Engineer: The surface this binder covers belongs to sperm-associated antigen 7. It is built around a helix that mixes basic and acidic side chains, with strands and a second helix alongside. The binder is a nanobody, and each chain is numbered sequentially from its first residue.
The target, possibly one domain of the protein: GSSGSSGQKVEFRKRMEKEVSDFIQDSGQIKKKFQPMNKIERSILHDVVEVAGLTSFSFGEDDDCRYVMIFKKEFAPSDEELDSYRRGSGPSSG
The starting nanobody: QVQLQESGGGLVQAGGSLRLSCAASERIFSTFRPGWFRQAPGREREFLAQISAFGGRTYYAESVKDRTTISRDNAKNTVYLEMNNLNADDTGIYFCAAGEGLFLYGRDEDAYWGQGTQVTVSS

Backbone model:
Amino acid sequence: GSSGSSGQKVEFRKRMEKEVSDFIQDSGQIKKKFQPMNKIERSILHDVVEVAGLTSFSFGEDDDCRYVMIFKKEFAPSDEELDSYRRGSGPSSG
Amino acid sequence: QVQLQESGGGLVQAGGSLRLSCAASERIFSTFRPGWFRQAPGREREFLAQISAFGGRTYYAESVKDRTTISRDNAKNTVYLEMNNLNADDTGIYFCAAGEGLFLYGRDEDAYWGQGTQVTVSS
Repeated sequence: GSSGSSGQKVEFRKRMEKEVSDFIQDSGQIKKKFQPMNKIERSILHDVVEVAGLTSFSFGEDDDCRYVMIFKKEFAPSDEELDSYRRGSGPSSG
Repeated sequence: QVQLQESGGGLVQAGGSLRLSCAASERIFSTFRPGWFRQAPGREREFLAQISAFGGRTYYAESVKDRTTISRDNAKNTVYLEMNNLNADDTGIYFCAAGEGLFLYGRDEDAYWGQGTQVTVSS
């Protein structure tokens, strides 16, 4: 095989596609906080979310604690809410 | 470690065109969103263009949109910037970057950065 890390990225992307799909289907969820992730994982998730037509942002000041939140389009945070999240270490997990 | 290396800079005649390349040491442009910035002397670093990791969506700064094209060649693990109709205001250091999301909402630390290549536009 050419690369094991390429296979891990593909499997992670598939897992994120399923989680985002489940989020879309759950009409009771308007936002979702993901566990902290490394830079590669966050980049993959942002792309999956963008392809799905949803909104996502990264939060957390330290690289070890940096995480992604995703939002249904009609509930995306305003610029003021985003500024508040940056000051307060991001939204509370639900 | 991921390394980005810009090439294609140098002296360019006013009215001319430039084509910059950015090669990555690993295959990252299918994961991270490559883009280009520039910094003129005494000014803040300015976003120019970004291309998505998937789907080929492109984003351009309004000031250069009419004369700029970002593209990539996944087989060569390389991203390109073409800019036409250059003038003196285009002089500066051009940086390649690859970010996890849209550069508007990211931190510099969320991206890999090249060292930059000087472009000087002569009249």
What does the starting design do on that surface?

Analyst: All three CDRs take part. In CDR1, the binder's Arg33 forms a salt bridge with the target's Glu50, while Phe32 lies against Lys39, Ile40 and Ser43. In CDR2, Phe54 rests on the target's Val51 and Tyr59 hydrogen-bonds to Glu50. In CDR3, Glu100 pairs with the target's Arg42, Asp110 pairs with Arg42 and Arg66, and Tyr105 covers Phe57. None of this has been tested at the bench: the structures are computed, and each effect is called from how a structure prediction model scores the interface.

Engineer: The first step is E100R, in CDR3. It turns an acid into a base. What happens?

Analyst: The mutation is predicted to impair binding, so the starting design remains the working design. Glu100 has a salt bridge with the target's Arg42, a hydrogen bond to Ser58, and contact with Ser43 and His46. With Arg100 the model finds no placement it trusts. A likely reason is charge: a second arginine would face Arg42.

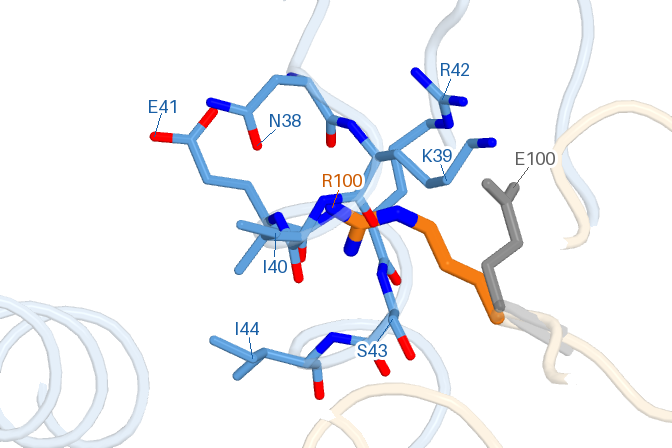
E100R in close-up, the variant laid onto the earlier pose, with the old side chain gray, the new one orange and target residues including Arg42, Ser43 and Ile44 in blue. In every panel, a dashed line is a polar contact in that particular model; the text follows the consensus of the predictions, so the two can differ.

Engineer: Next is D110H, near the end of CDR3, where an acid becomes histidine.

Analyst: This one ranks better, and His110 enters the working design. Asp110 had salt bridges with the target's Arg42 and Arg66 but also sat near the like-charged Asp63. His110 instead lies against Glu61 and Arg66 and hydrogen-bonds to the backbone of Glu61. The pose shifts, and the binder's Glu100 and Asp108 both gain salt bridges with Arg66. Relief from the Asp63 repulsion may contribute, though the shift makes that hard to isolate.

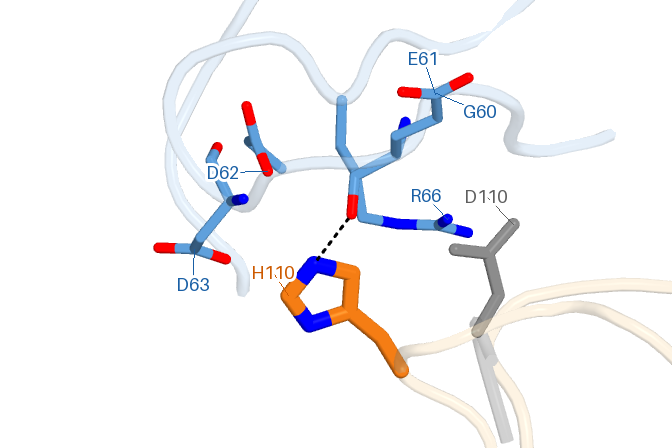
D110H in close-up, the old binder laid onto the new pose, with the target's Gly60, Glu61, Asp62, Asp63 and Arg66.

Engineer: Now S30Y, in CDR1: a small polar residue becomes a large aromatic one.

Analyst: By the model, the variant is much less likely to bind, and the working design stands. Ser30 has no steady contact with the target, so no lost partner explains the drop. Tyr30 leaves the model without a trustworthy pose. The added bulk may be poorly tolerated, but the contacts don't settle it.

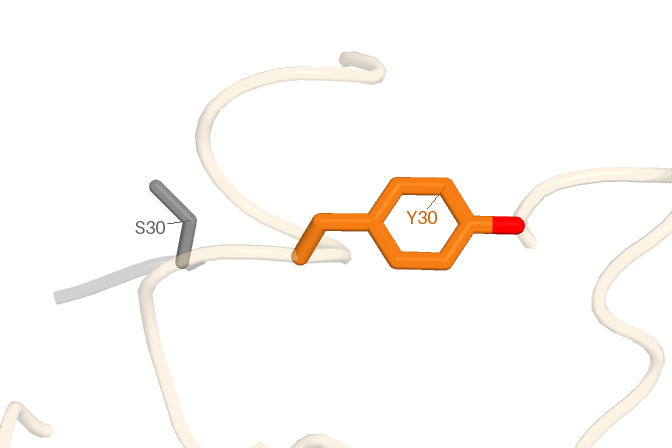
S30Y in close-up, with no target residue close enough to be drawn.

Engineer: R33N, also in CDR1, swaps a long charged side chain for a short neutral one.

Analyst: It is expected to be a weaker binder, and Arg33 stays. That arginine forms a salt bridge with the target's Glu50 and lies against His46. Asn33 has no reliably predicted pose. The probable cost is the positive charge that Glu50 was paired with, which asparagine cannot supply.

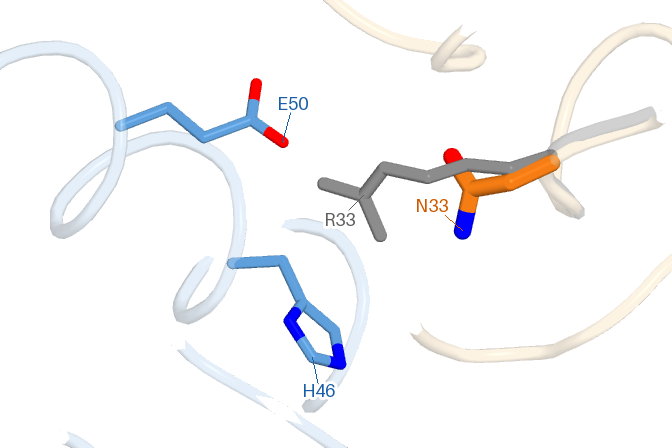
R33N in close-up, the variant laid onto the earlier pose, with the target's His46 and Glu50.

Engineer: Then T31Y, the CDR1 neighbor of Phe32. A small side chain becomes a broad aromatic one.

Analyst: The mutation is predicted to improve binding, and Tyr31 is carried forward. Thr31 touched only the target's Lys39. Tyr31 covers both Lys39 and Ile40, and its backbone hydrogen-bonds to Ser43. The larger side chain plausibly helps by burying more of the helix surface.

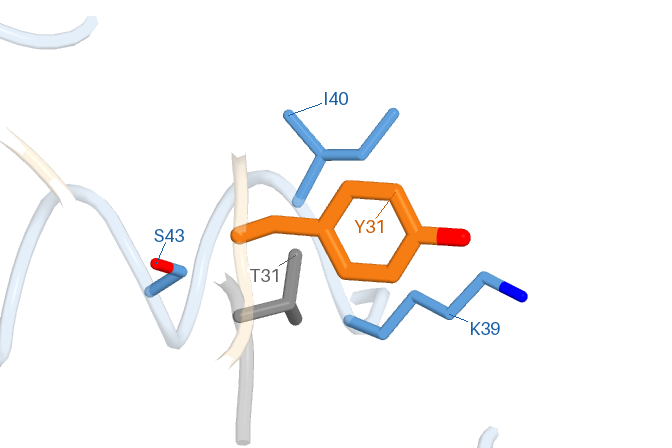
T31Y in close-up, with the target's Lys39, Ile40 and Ser43.

Engineer: I28T comes at the start of CDR1, trading a greasy side chain for a polar one.

Analyst: The result ranks better again, and Thr28 joins the working design. Ile28 had no steady contact with the target, whereas Thr28 touches Lys39 and hydrogen-bonds to it. Around it, the binder's Glu26 gains a salt bridge with Lys39, Ser52 a hydrogen bond to Glu50, and Tyr31 contact with Ser43. A polar side chain probably suits the charged Lys39 better than isoleucine does.

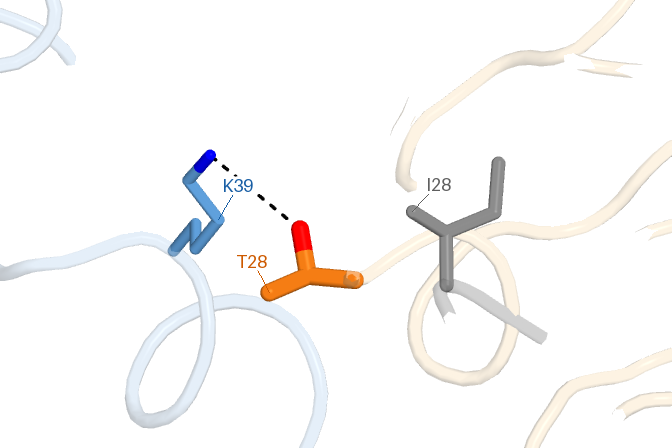
I28T in close-up, with the target's Lys39.

Engineer: Back to position 31 with Y31I, which keeps a hydrophobic side chain but drops the ring and its hydroxyl.

Analyst: The model sees essentially no change, so Tyr31 is kept. Tyr31 now hydrogen-bonds to the target's Lys9 and covers Ile40 and Ser43. Ile31 gives up the Lys9 bond but still covers Ile40, touches Lys39, and keeps the backbone hydrogen bond to Ser43. The shared hydrophobic contact may be what matters most here, rather than the ring.

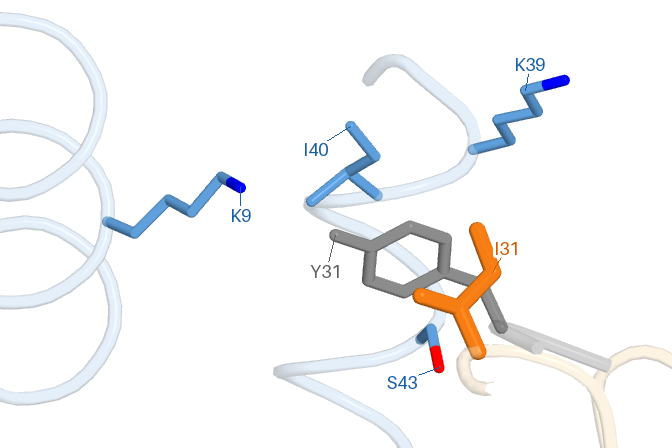
Y31I in close-up, with the target's Lys9, Lys39, Ile40 and Ser43.

Engineer: R57Y moves to CDR2 and replaces a positive charge with a neutral aromatic.

Analyst: Predicted binding drops sharply, and Arg57 remains. It holds salt bridges with two target acids, Asp47 and Glu50. Tyr57 lies against Val51 instead. Elsewhere, the binder's Glu26 loses its bridge to Lys39 and Ser52 its hydrogen bond to Glu50. The new hydrophobic contact apparently doesn't repay the lost charge pairing.

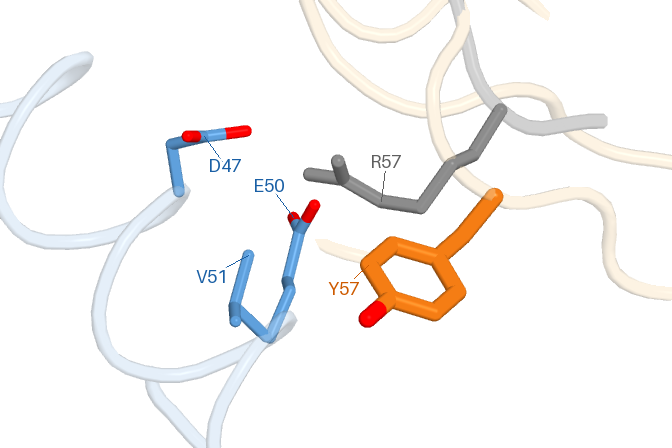
R57Y in close-up, with the target's Asp47, Glu50 and Val51.

Engineer: R33T tests position 33 again, this time with a small polar residue.

Analyst: It ranks far worse, and Arg33 stays in place. In the current pose, Arg33 pairs with the target's Glu50 and hydrogen-bonds to Ser43, both side chain and backbone. Thr33 has no steady contact at all. The binder's Tyr59 picks up a hydrogen bond to Glu50, which does not rescue the prediction. As with asparagine, the missing positive charge is the likeliest cause.

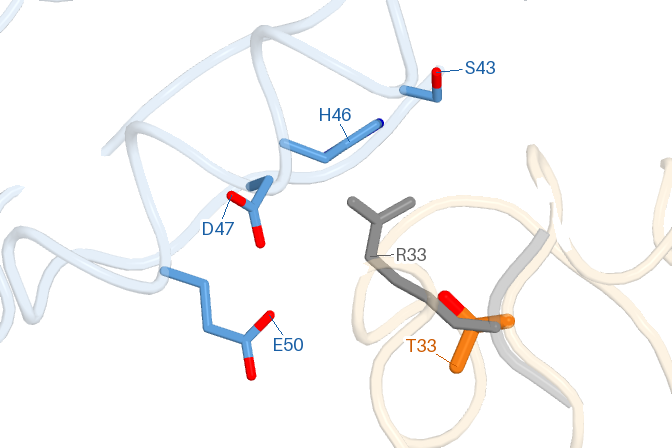
R33T in close-up, with the target's Ser43, His46, Asp47 and Glu50.

Engineer: R107Y is in CDR3, again exchanging arginine for tyrosine.

Analyst: The variant is less likely to bind, by the model, and is not kept. Arg107 forms a salt bridge with the target's Asp83, and its backbone hydrogen-bonds to Arg86. Tyr107 only grazes Arg86. The pose shifts too, and Tyr31 loses its hydrogen bonds to Lys9 and Ser43 while reaching Ile44. Loss of the charge pairing with Asp83 is a reasonable suspect.

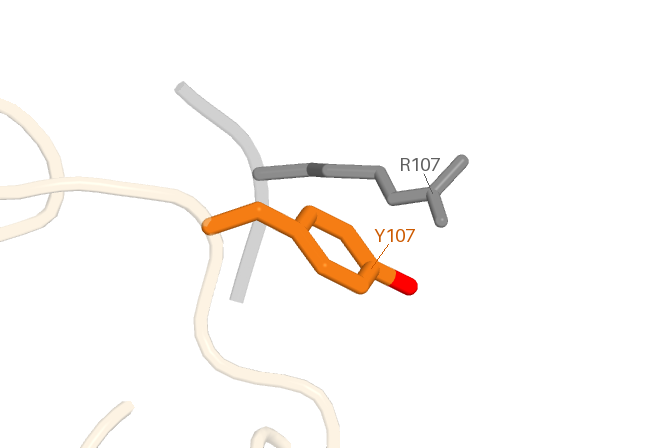
R107Y in close-up, the old binder laid onto the new pose, with no target residue close enough to be drawn.

Engineer: Y31R returns to position 31 and puts a positive charge there.

Analyst: This is predicted to impair binding severely, so Tyr31 holds its place. Its contacts with the target's Lys9, Ile40 and Ser43 have no dependable replacement, because the model cannot settle on a pose for Arg31. Lys9 and Lys39 are both close by, so repulsion between positive charges is a likely factor.

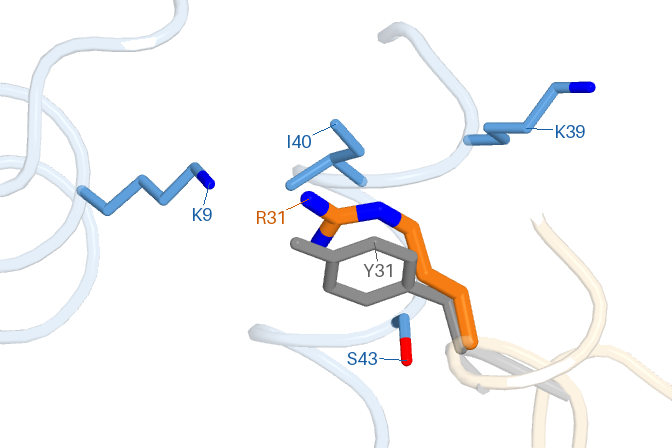
Y31R in close-up, the variant laid onto the earlier pose, with the target's Lys9, Lys39, Ile40 and Ser43.

Engineer: G101S adds a small polar side chain in CDR3, right after Glu100.

Analyst: It ranks about level with the working design, which is left unchanged. Gly101 has only a marginal contact with the target's His46, and Ser101 touches it more fully. Meanwhile, the binder's Ser52 loses its hydrogen bond to Glu50. The small gain and the small loss may offset each other.

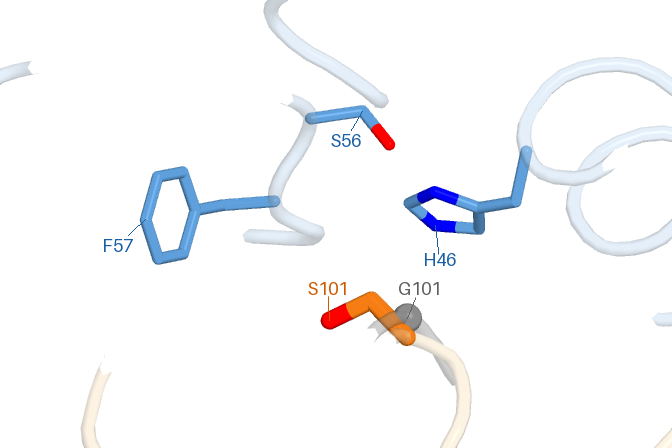
G101S in close-up, with the target's His46, Ser56 and Phe57.

Engineer: L102F, one residue further along CDR3, enlarges a hydrophobic side chain.

Analyst: The prediction worsens, and Leu102 is retained. Leucine and phenylalanine both lie against the target's Glu50, so the direct contact looks similar. What changes is nearby: the binder's Arg33 loses its salt bridge with Glu50, and Glu26 loses its bridge to Lys39. The bulkier ring may disturb that network around Glu50.

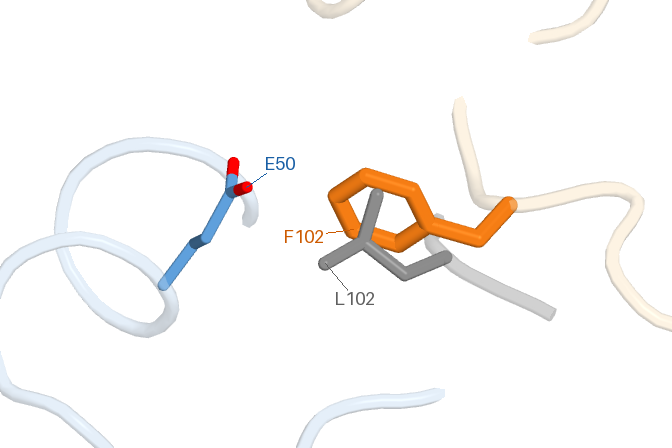
L102F in close-up, with the target's Glu50.

Engineer: F54S, in CDR2, does the reverse and shrinks an aromatic to a small polar residue.

Analyst: It is expected to be a weaker binder, so Phe54 stays. Phe54 covers the target's Ser43, Ile44 and Asp47, while Ser54 just reaches Asp47. The pose shifts, and Thr28, Tyr31 and Phe32 gain contacts with Ile40 or Ile44. Those gains evidently don't make up the difference, and lost hydrophobic cover is the simplest explanation.

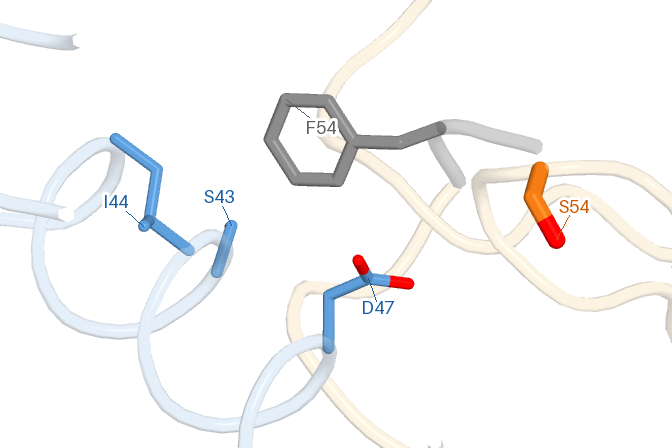
F54S in close-up, with the target's Ser43, Ile44 and Asp47.

Engineer: E100T revisits position 100 with a neutral residue instead of a basic one.

Analyst: Predicted binding falls a long way, and Glu100 is kept. It now pairs with both Arg42 and Arg66 of the target and hydrogen-bonds to Ser58. Thr100 yields no pose the model trusts. Removing the negative charge seems costly even without putting a positive one in its place.

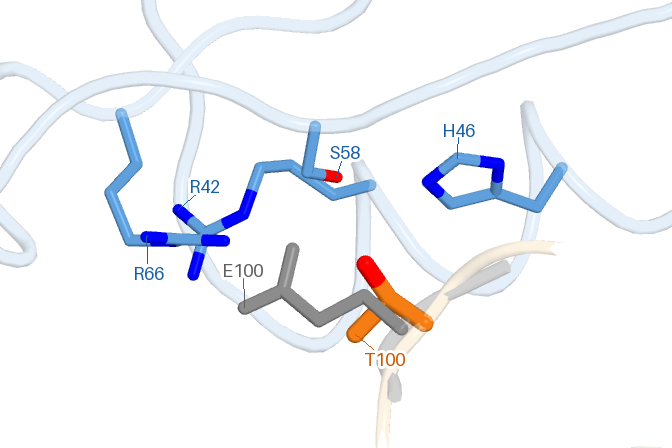
E100T in close-up, the variant laid onto the earlier pose, with the target's Arg42, His46, Ser58 and Arg66.

Engineer: H110D puts aspartate back at position 110, now alongside Thr28 and Tyr31.

Analyst: It ranks better, and Asp110 returns to the working design. His110 had only faint contact with the target's Gly60, Glu61 and Arg66, whereas Asp110 forms a salt bridge with Arg66. The binder's Leu104 gains contact with Phe57, and Arg107 switches its salt bridge from Asp83 to Asp79. The opposite charge facing Arg66 is a plausible benefit. Histidine ranked better earlier, in a different pose, so the preference depends on context.

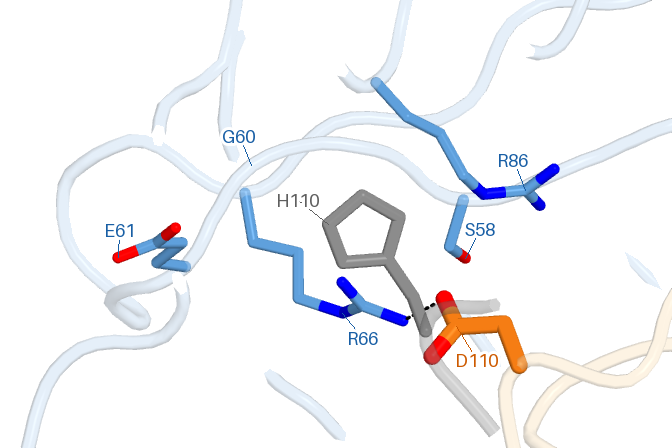
H110D in close-up, with the target's Ser58, Gly60, Glu61, Arg66 and Arg86.

Engineer: D110E keeps the charge at that position but lengthens the side chain.

Analyst: The model ranks it far worse, and Asp110 stays. Glu110 still forms the salt bridge with the target's Arg66, so charge alone doesn't explain the result. The binder loses Leu104's contact with Phe57, Asp108's salt bridge with Arg86, and Ser52's hydrogen bond to Glu50. The extra length may upset how CDR3 sits.

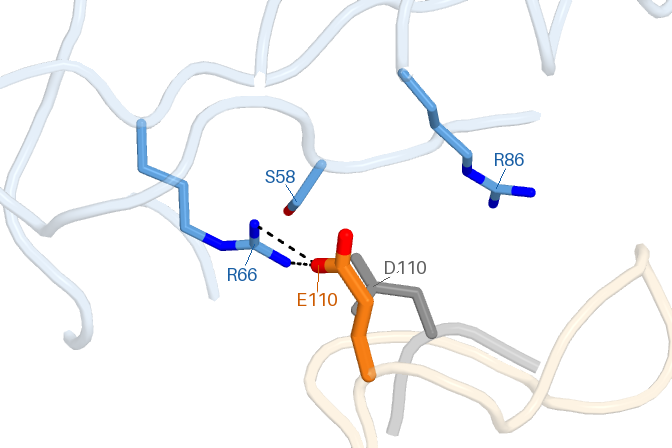
D110E in close-up, with the target's Ser58, Arg66 and Arg86.

Engineer: Which design is best overall, then?

Analyst: The one carrying I28T plus T31Y, with the original Asp110 restored. It is predicted to be a far stronger binder than the start.
The final nanobody: QVQLQESGGGLVQAGGSLRLSCAASERTFSYFRPGWFRQAPGREREFLAQISAFGGRTYYAESVKDRTTISRDNAKNTVYLEMNNLNADDTGIYFCAAGEGLFLYGRDEDAYWGQGTQVTVSS

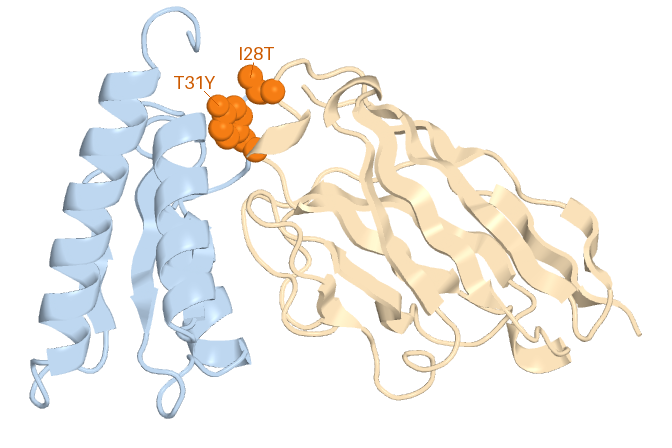
The whole final complex, with the target pale blue, the binder pale orange and the side chains that differ from the start as orange spheres.

Engineer: So what does this target want from a binder?

Analyst: Above all, the predictions favor matching its charges. Arginines at 33 and 57 face the target's acidic Asp47 and Glu50, and every replacement tried there ranks worse. Glu100 answers Arg42 and Arg66, and neither arginine nor threonine substitutes for it. Arg107 also looks worth keeping: its acidic partner varies with the pose, but tyrosine ranks worse.

Between those charges, the helix favors hydrophobic cover. Phe54 outranks serine. At 31, tyrosine ranks above threonine and level with isoleucine, while arginine, close to Lys9 and Lys39, does badly. At 28, beside Lys39, threonine is preferred to isoleucine.

Size needs care. Tyrosine at 30, phenylalanine at 102 and glutamate at 110 all rank worse, even though the last two keep their main direct contact. Position 101 tolerates serine. Position 110 is the least certain lesson, since aspartate and histidine each came out ahead in a different setting. Whether any of these designs truly binds is still unknown.